# Mutations at a modelled interface between a nanobody and TFB5

The target is TFB5 from a Sordariomycetes fungus, a small subunit of the general transcription and DNA repair factor IIH. The site is a largely helical surface with an adjoining strand and loops, where hydrophobic side chains lie among charged ones.

Target sequence: MPRAIRGVLIECDPSIKSIIVNIDSKNHDYIIEDLDEERVVVKENMVALLKQKLEDRLKENLPPAQNQAPSEDEKDKNPTASQTQASPSPSP

Starting nanobody: QVQLVESGGGLVRTGGSLRLSCAASGSISGPNVIKWYRQAPGLQREWIATIFRAGEILYASSVEGRFTGSRENEETVYLYLNNLEPEDTAVYYCEVLSFDSFRSYWGQGTQVTVSS

A model of the two together, with the target as the first chain:
Amino acid sequence: MPRAIRGVLIECDPSIKSIIVNIDSKNHDYIIEDLDEERVVVKENMVALLKQKLEDRLKENLPPAQNQAPSEDEKDKNPTASQTQASPSPSP
Amino acid sequence: QVQLVESGGGLVRTGGSLRLSCAASGSISGPNVIKWYRQAPGLQREWIATIFRAGEILYASSVEGRFTGSRENEETVYLYLNNLEPEDTAVYYCEVLSFDSFRSYWGQGTQVTVSS
């Protein structure tokens, strides 16, 4: 295959950029150049798969309310950012 | 600049129905994921539903069975609100993640008021 890989500049919200970088971190299949917190150059032939992976990540990160899940004051179920934003919880 | 416009809100009696729409213009048309939220006065914004590019729809348990999302095209989606109750009174918002621009956009909201 030719060495020249066409790149596509993606200008995106920082939150979307973070997800893209996380997707790429596994095998480095997508990003040609990470420019800054809002811009990244991606391989043109990988854009469609990247979109699918991004959508998959959105499904994984839906709020608990999509299930018969408890209210947002449930604190210990998810080790992600919403639980770690609190100061160290006080001990009883 | 590109705008999202929610519409279709209004005053309706308990048990009534409304159809909300979320319409995108400009550069945010095309393949997208749309999320619906609502916010009652003094409360946190509540996620209601997400409509994915391929048409899959996920609903919050609080509205499942009563609200139905649908996609007319890449620029317009609807949210059908059925069996409305006073507790559904809120401003309803859509957020669109465009897969052309990789940006999220929010509308100004549309008011839904359910009277007893």
């Amino acid at each position: 295959m030719p060495r020249a890989i066409r790149g596509v500049l993606i200008e995106c919200d920082p939150s979307i950029k973070s997800i893209i970088v996380n997707i790429d971190s596994k095998n480095h299949d997508y990003i040609i150049e990470d420019l800054d917190e809002e811009r990244v150059v991606v391989k043109e032939n990988m854009v469609a798969l990247l979109k699918q992976k991004l959508e998959d990540r959105l499904k994984e990160n839906l709020p608990p309310a999509q299930n018969q899940a408890p209210s947002e004051d449930e604190k210990d179920k998810n080790p992600t950012a919403s639980q770690t934003q609190a100061s160290p919880s006080p001990s009883p | 600049q590109v705008q999202l416009v929610e519409s279709g809100g209004g005053l309706v009696r308990t048990g009534g129905s409304l159809r909300l729409s979320c319409a995108a213009s400009g550069s945010i048309s095309g393949p997208n994921v749309i999320k619906w939220y609502r916010q009652a006065p003094g409360l946190q914004r509540e996620w209601i539903a997400t409509i994915f590019r391929a048409g899959e729809i996920l609903y919050a348990s609080s509205v499942e069975g009563r609200f139905t999302g649908s996609r007319e095209n890449e620029e317009t989606v609807y949210l059908y609100l059925n069996n409305l109750e006073p507790e559904d009174t809120a401003v309803y918002y859509c957020e669109v993640l465009s897969f052309d621009s990789f940006r999220s956009y929010w509308g100004q909201g549309t008011q839904v008021t359910v009277s007893s």

All structures and changes in binding described here come from computation, not from experiment. Residues are numbered sequentially along each chain, not by an antibody scheme.

Initially, the nanobody's CDR3 loop lies against target residues Ile10, Cys12, Asp13 and Ile16 and reaches the helix bearing Lys51 to Lys59. CDR1 and CDR2 also meet that helix, while framework residue Trp47 rests on the target's Leu62 and Pro63. Each design adds mutations to the best design so far and is compared with it. Mutated residues always belong to the nanobody, and the partners they touch belong to the target.

## Polar contacts of CDR2 and the aromatic tip of CDR3

The first design has lysine in place of Arg53 and histidine in place of Tyr59. Arg53 hydrogen-bonds to Gln52 and holds Glu55 through a salt bridge, packing and a backbone hydrogen bond; Tyr59 has no steady partner. Predicted affinity is lower, and the starting design is kept. No reliable pose emerges. Lysine retains the charge but may not bridge two partners as arginine's guanidinium group can, although the histidine could also be responsible.

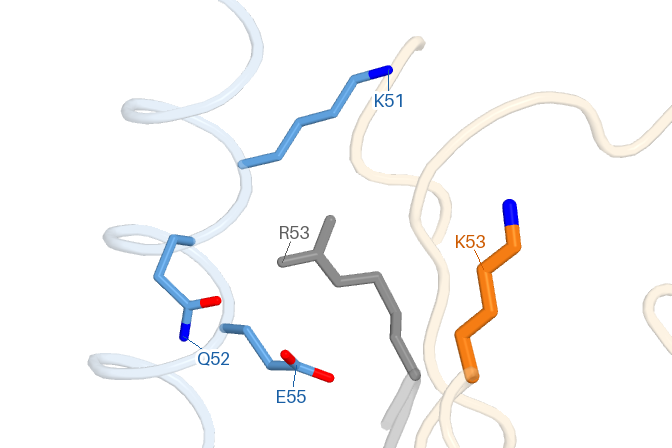
Lysine in place of Arg53, overlaid on the earlier pose near Lys51, Gln52 and Glu55, with the old side chain gray, the new one orange and target residues blue. Only one of the repeated predictions is pictured each time, with dashes for its possible hydrogen bonds; the text goes by what most predictions agree on, which may be fewer bonds.

Two CDR3 mutations follow: tryptophan in place of Phe102 and tyrosine in place of Ser104. Phe102 packs against Ile10, Cys12, Ile16, Lys51 and Leu54, and both residues hydrogen-bond to Asp13 through their backbones. The pair is predicted to improve binding and is carried forward. In a shifted pose, Trp102 gains Ile20 and Leu50 and leaves Ile16, which Tyr104 now covers. Both backbone bonds persist, though the nanobody's Phe99 loses Glu55. Together, the larger rings probably bury more hydrophobic surface.

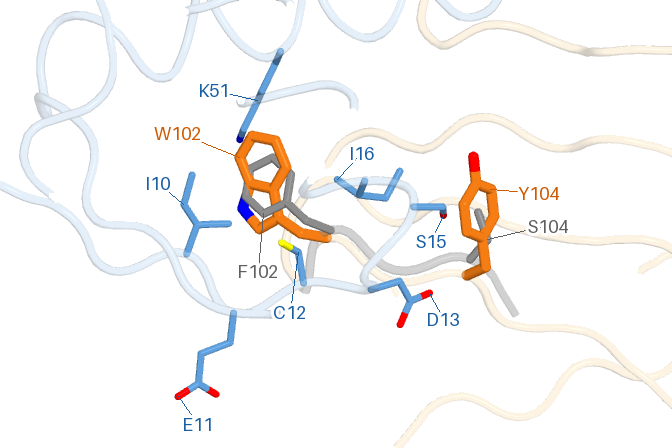
Tryptophan in place of Phe102 and tyrosine in place of Ser104, with target residues Ile10 to Asp13, Ser15, Ile16 and Lys51.

Another design puts proline in place of Glu56 and aspartate in place of Arg103. Glu56 forms a salt bridge with Lys59, while Arg103 forms one with Asp13 and packs against it and Cys12. This design ranks far worse and is discarded, having no dependable pose. Neither salt bridge remains possible, and aspartate would face a like charge, but the contribution of each mutation is unknown.

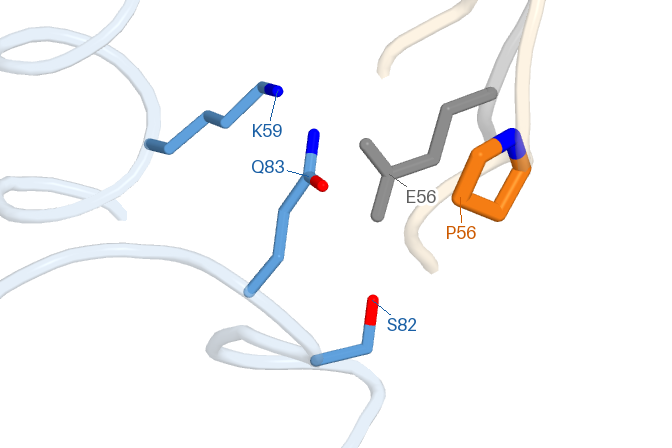
Proline in place of Glu56, overlaid on the earlier pose with target residues Lys59, Ser82 and Gln83.

Valine in place of Phe52 is combined with lysine in place of Trp102. Phe52 lies against Glu55 and Lys59, and Trp102 occupies the hydrophobic pocket around Ile10, Ile20 and Leu54. Predicted affinity is much lower, so neither is kept. The complex cannot be modelled with confidence. Plausibly, valine covers too little of the helix, and a charged amine is costly to bury in the pocket.

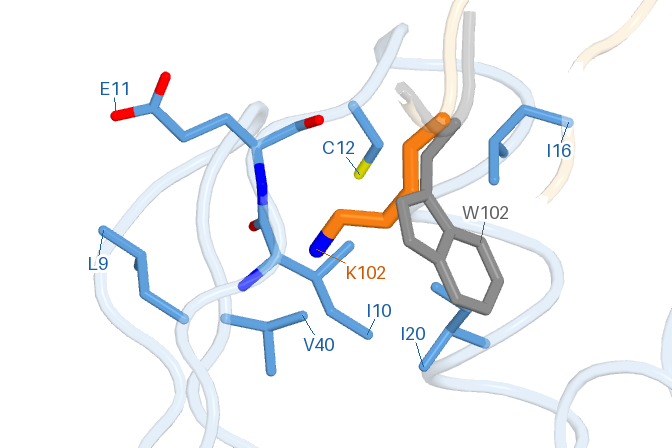
Lysine in place of Trp102, overlaid on the earlier pose among target residues including Ile10, Cys12, Ile16 and Ile20.

## CDR3 beside Asp13 and Ile16

Asparagine is tested alone in place of Arg103, the salt-bridge partner of Asp13. It is predicted to impair binding, and arginine stays. Asn103 still packs on Cys12 and Asp13 and hydrogen-bonds to the Asp13 backbone. However, the pose shifts, and the nanobody's Tyr104 exchanges its backbone bond to Asp13 for packing. A neutral hydrogen bond appears to be a poor substitute for the charge pair.

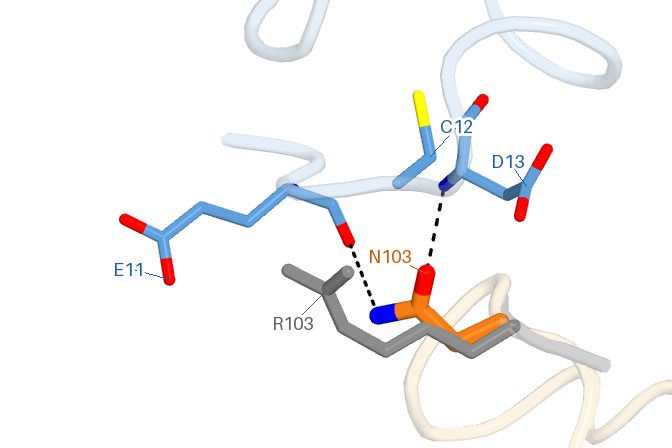
Asparagine in place of Arg103, beside target residues Glu11, Cys12 and Asp13.

The next design carries valine in place of Thr50, which only grazes Leu62, and serine in place of Leu97, which packs against Ile16. It ranks far worse and is set aside. No convincing pose is found. Serine would remove a hydrophobic contact, a likely cost, though the valine cannot be excluded as a cause.

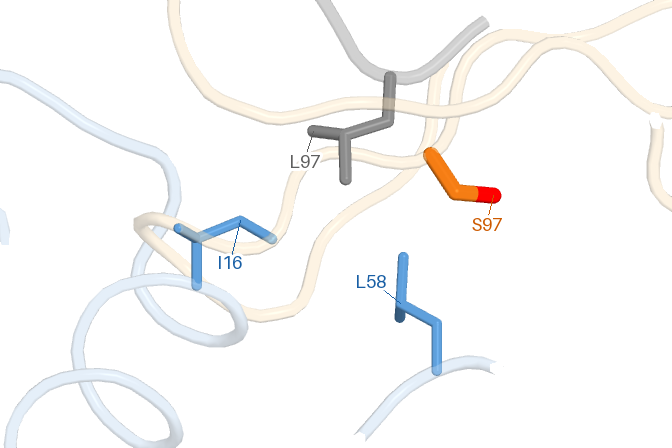
Serine in place of Leu97, overlaid on the earlier pose with target residues Ile16 and Leu58.

Aspartate in place of Leu97 alters the same contact with Ile16, this time on its own. Predicted affinity is far lower, and leucine is retained. Again the pose is unresolved. A carboxylate beside a hydrocarbon side chain would give up water without gaining a partner, so this position probably needs to be nonpolar.

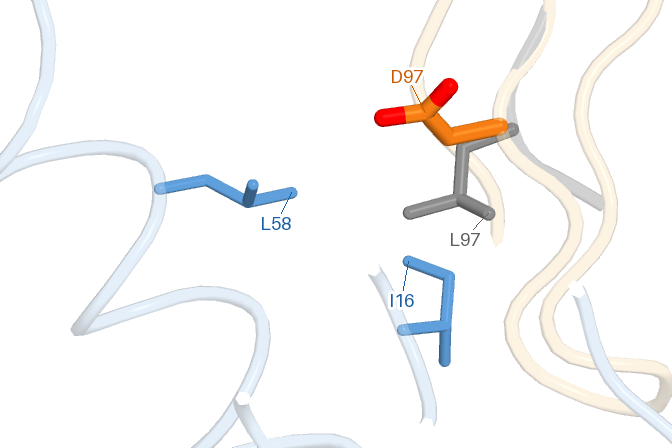
Aspartate in place of Leu97, overlaid on the earlier pose with target residues Ile16 and Leu58.

## The hydrophobic pocket and the region around Leu62

Here the nanobody has valine in place of Leu58, which packs on Leu62, and methionine in place of Trp102, the pocket residue. The combination is predicted to impair binding and is dropped. Val58 still meets Leu62, whereas Met102 keeps Ile10, Cys12, Leu54 and the backbone bond but loses Ile20, Leu50 and Lys51. The pose shifts, adding packing elsewhere in CDR3. Methionine may fill the pocket less fully than an indole ring, though its effect is not isolated.

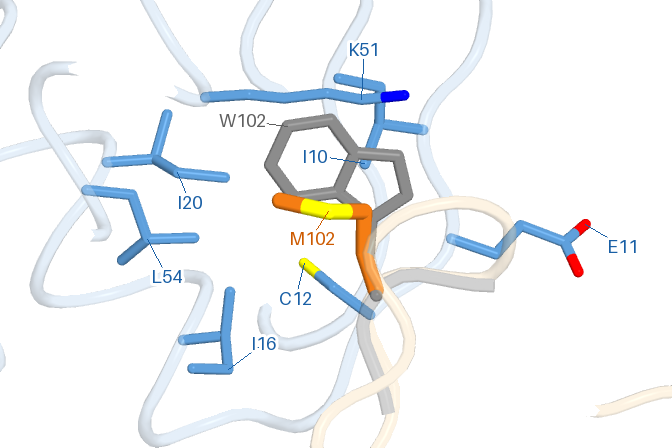
Methionine in place of Trp102, among target residues including Ile10, Cys12, Ile20, Lys51 and Leu54.

Leucine in place of Thr50 accompanies histidine in place of Arg53. Thr50 lies at the edge of Leu62, while Arg53 engages Lys51, Gln52 and Glu55. The design ranks worse and is not kept. Leu50 packs against the target's Leu58 and Leu62, but His53 only brushes Glu55. As the pose moves, the nanobody's Phe99 regains Glu55 and loses its backbone bond to Lys51. The lost polar network probably outweighs the added packing.

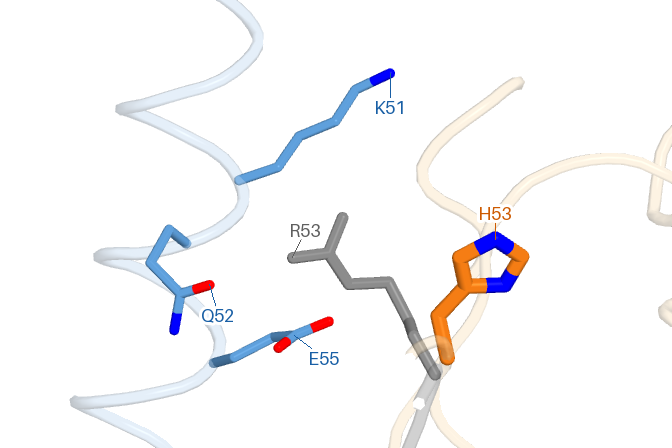
Histidine in place of Arg53, near target residues Lys51, Gln52 and Glu55.

A single mutation puts arginine in place of the nanobody's Leu58, whose only partner is Leu62. Predicted affinity is higher, making this the best design so far. In the adjusted pose, Arg58 keeps Leu62, extends to Pro64 and Ala65, and hydrogen-bonds to the backbones of Lys59 and Pro63. Arginine seems suited to the end of this helix, where its aliphatic stem can pack while its tip reaches exposed carbonyls.

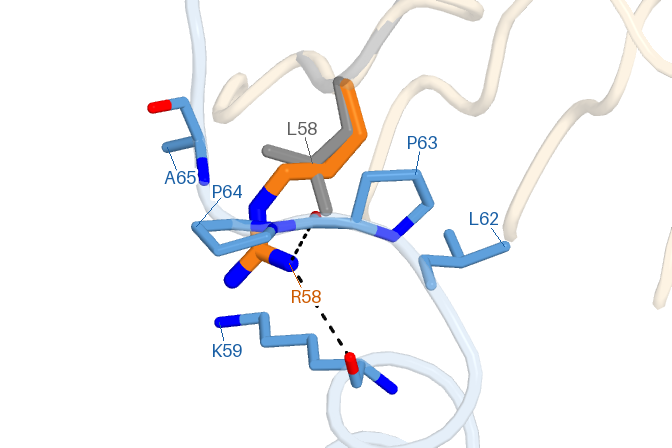
Arginine in place of Leu58, with the old nanobody overlaid on the new pose beside target residues Lys59 and Leu62 to Ala65.

The following design has isoleucine in place of Glu56, the partner of Lys59, and asparagine in place of Tyr59, which grazes Pro63. These mutations are predicted to impair binding and are left behind. Ile56 scarcely reaches Lys59, Asn59 has no stable contact, and the nanobody's Trp47 and Thr50 shift away from Leu62. Loss of the salt bridge is a plausible cause, although asparagine may contribute.

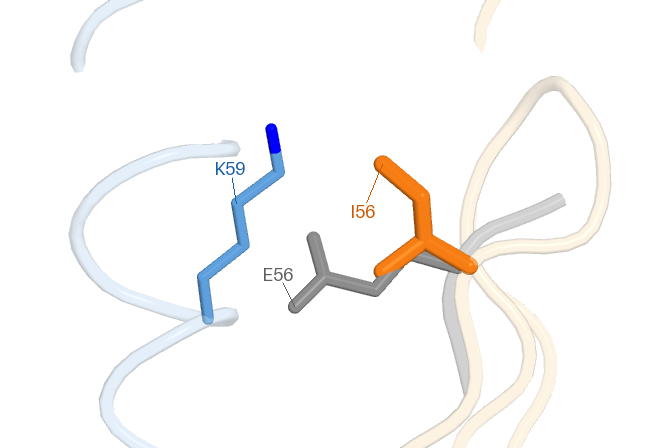
Isoleucine in place of Glu56, with the old nanobody overlaid on the new pose near the target's Lys59.

Isoleucine in place of Arg58 is paired with phenylalanine in place of Trp102. Arg58 spans Lys59 and Leu62 to Ala65, and Trp102 now also touches Val47 in its pocket. The result ranks far worse, so both existing residues stay. With the pose displaced, Ile58 retains only Leu62; Phe102 gains Ile16 but loses Ile20, Val47 and Leu50. Reduced reach at both sites probably explains the decline.

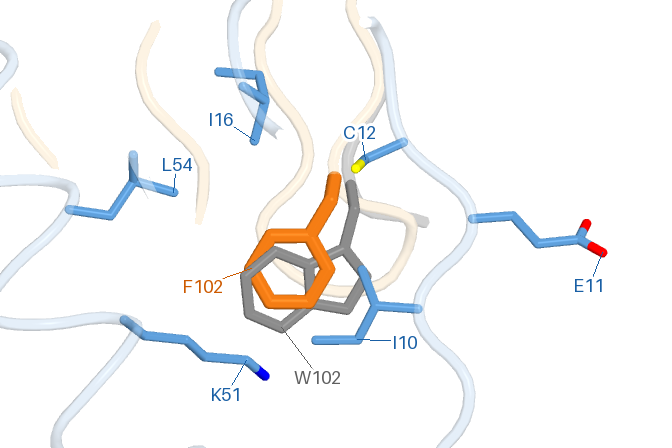
Phenylalanine in place of Trp102, with the old nanobody overlaid on the new pose near target residues including Ile10, Cys12, Ile16, Lys51 and Leu54.

## The rim of the interface

This design introduces phenylalanine in place of Lys35 and threonine in place of Ser101. Lys35 has marginal contact with the target's Leu58, as does Ser101 with Glu11 and Cys12. Predicted affinity is higher, and both mutations are carried forward. The pose shifts so that Phe35 and the nanobody's Trp47 pack on Pro64, while Arg58 loses its bond to the Lys59 backbone. Thr101 remains peripheral. Aromatic packing against proline is a reasonable explanation, but neither mutation is tested alone.

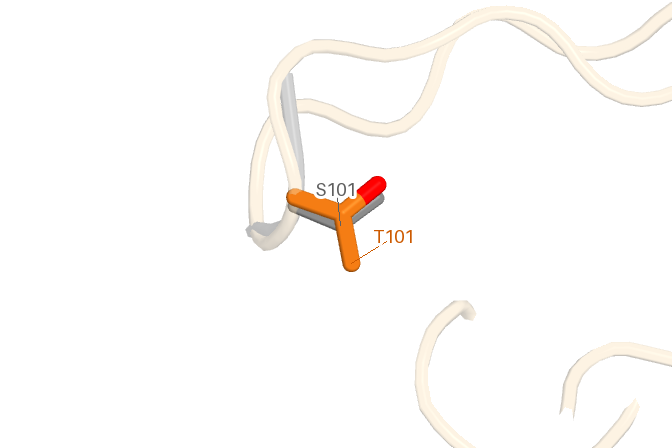
Threonine in place of Ser101, with the old nanobody overlaid on the new pose and no target residue near enough to be drawn.

Leucine in place of Thr50, which lightly touches Leu62, now appears with glutamine in place of Glu56, which pairs with Lys59. The design ranks much worse and is rejected. Leu50 packs on Leu62, but Gln56 finds no steady partner. In the altered pose, the nanobody's Trp47 loses Pro64, and its Phe52 loses the target's Leu58 and Leu62. The missing charge, crowding by leucine, or both may be responsible.

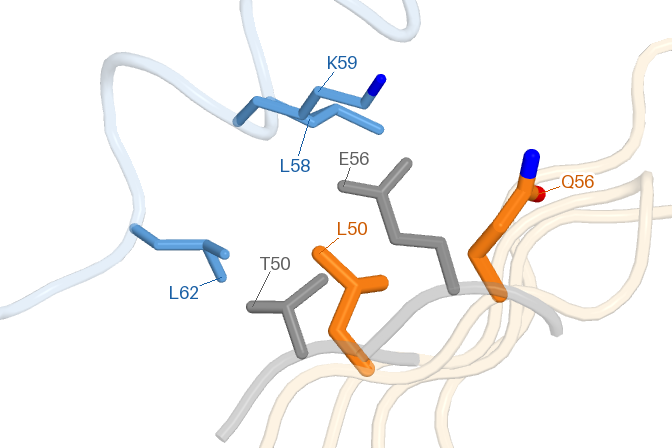
Leucine in place of Thr50 and glutamine in place of Glu56, with target residues Leu58, Lys59 and Leu62.

## CDR3 packing and the surrounding charges

Methionine is placed alone at Tyr104, which packs on Asp13 and Ile16 and bonds to Asp13 through its backbone. The mutation is predicted to impair binding, and tyrosine remains. Met104 preserves only the backbone bond. The pose shifts, with a few contacts gained and others lost, including that of the nanobody's Trp102 with Ile16. A broad ring apparently covers this patch better than a flexible chain.

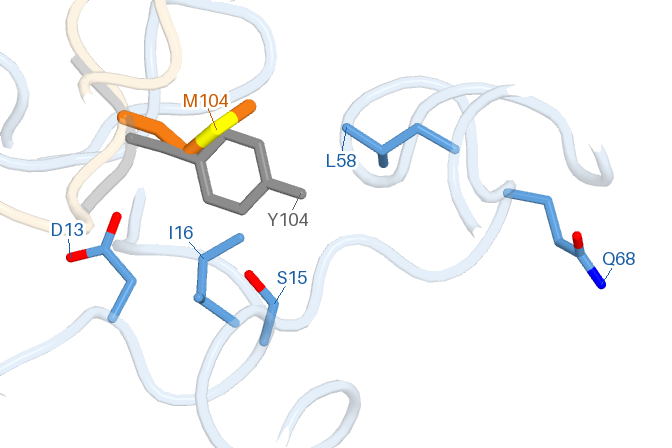
Methionine in place of Tyr104, with target residues including Asp13, Ser15 and Ile16.

Tyrosine in place of Arg53 comes with aspartate in place of Phe99. Arg53 binds Gln52 and Glu55; Phe99 packs on Lys51, Leu54 and Glu55 and makes a backbone bond to Lys51. Predicted affinity is far lower, and neither is adopted. Tyr53 stays against Glu55 but loses the salt bridge and the Gln52 bond. Asp99 gains a salt bridge to Lys51 but leaves Leu54 and Glu55. The pose also moves, breaking the bond from the nanobody's Tyr104 to Asp13. One new charge pair seems insufficient to offset these losses.

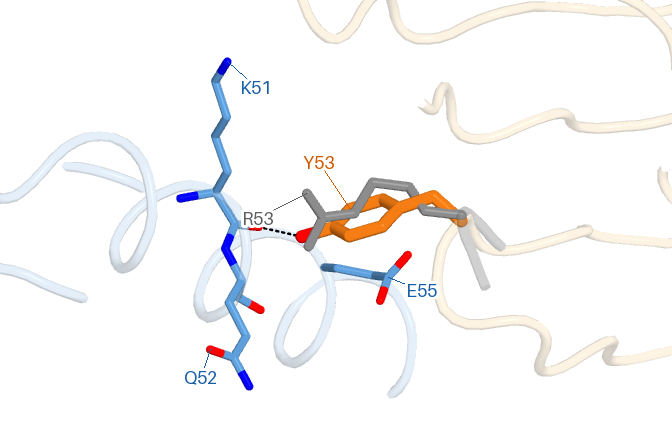
Tyrosine in place of Arg53, beside target residues Lys51, Gln52 and Glu55.

A further design puts tyrosine in place of Glu56 and isoleucine in place of Arg103, the salt-bridge partners of Lys59 and Asp13 respectively. It ranks far worse and is discarded. Tyr56 packs on Lys59, and Ile103 on Cys12 and Asp13, but both bridges are gone and the pose shifts. Packing alone is probably inadequate at these charged sites, though their effects cannot be separated here.

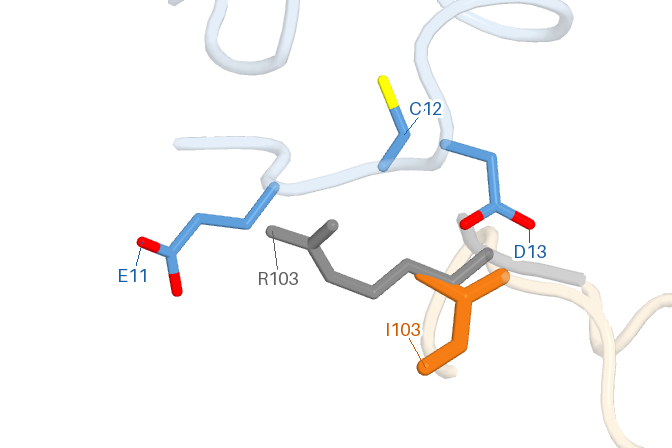
Isoleucine in place of Arg103, beside target residues Glu11, Cys12 and Asp13.

Aspartate in place of Phe99 is also tested singly, changing the ring that spans Lys51, Leu54 and Glu55. Predicted affinity is lower, so phenylalanine stays. Asp99 again pairs with Lys51 and gives up the other two, and the nanobody's Val33 loses Glu55. Covering the helix seems to matter more than the added salt bridge. The decline is smaller than when Tyr53 is also present, suggesting that replacing Arg53 has its own cost.

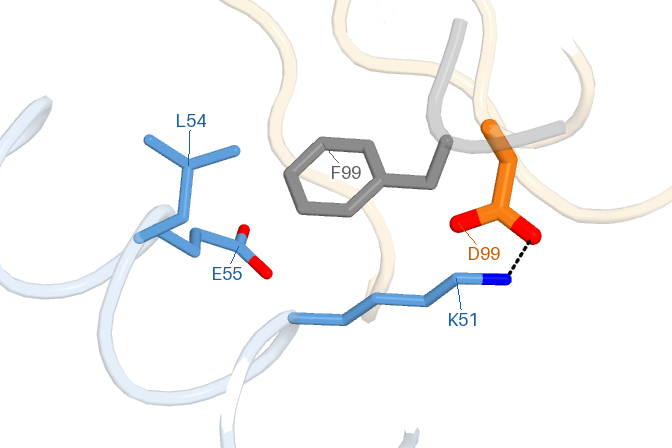
Aspartate in place of Phe99, with target residues Lys51, Leu54 and Glu55.

## The resulting interface

The best design overall carries Phe35, Arg58, Thr101, Trp102 and Tyr104. It ranks far better than the starting nanobody, and its interface is modelled with confidence.

Final nanobody: QVQLVESGGGLVRTGGSLRLSCAASGSISGPNVIFWYRQAPGLQREWIATIFRAGEIRYASSVEGRFTGSRENEETVYLYLNNLEPEDTAVYYCEVLSFDTWRYYWGQGTQVTVSS

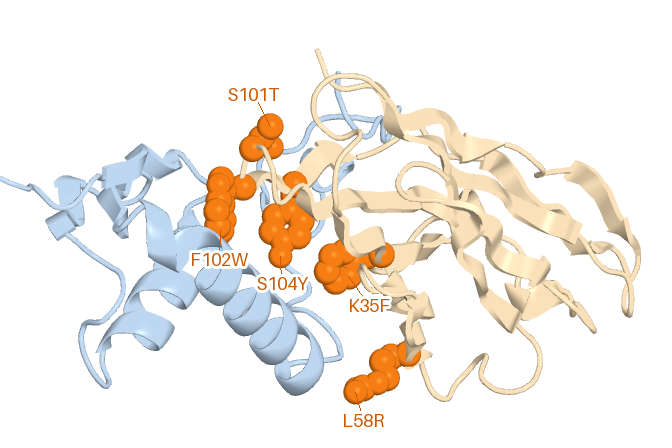
The whole final complex, with the target pale blue, the nanobody pale orange and side chains that differ from the start shown as orange spheres.

The predictions favor a hydrophobic CDR3 core. On the nanobody, Trp102 fills the pocket lined by the target's Ile10, Ile20, Val47, Leu50 and Leu54; Tyr104 and Leu97 cover the target's Ile16; and Phe99 and Phe52 lie along the helix around its Glu55.

Around this core, the predictions favor complementary charges: nanobody Arg103 opposite target Asp13, Arg53 opposite Glu55, and Glu56 opposite Lys59. The evidence is most direct for Arg103, since the other two are mutated only alongside another residue. The target's Leu62 to Pro64 segment appears to suit aromatic residues at nanobody positions 35 and 47. Arginine is preferred to leucine at position 58, although its only steady contact in the final model is with Leu62.

The choices to avoid, by these predictions, are acidic residues at nanobody positions 97 and 99, smaller or more flexible side chains at 102 and 104, and mutations that give up the existing salt bridges for packing or a neutral hydrogen bond.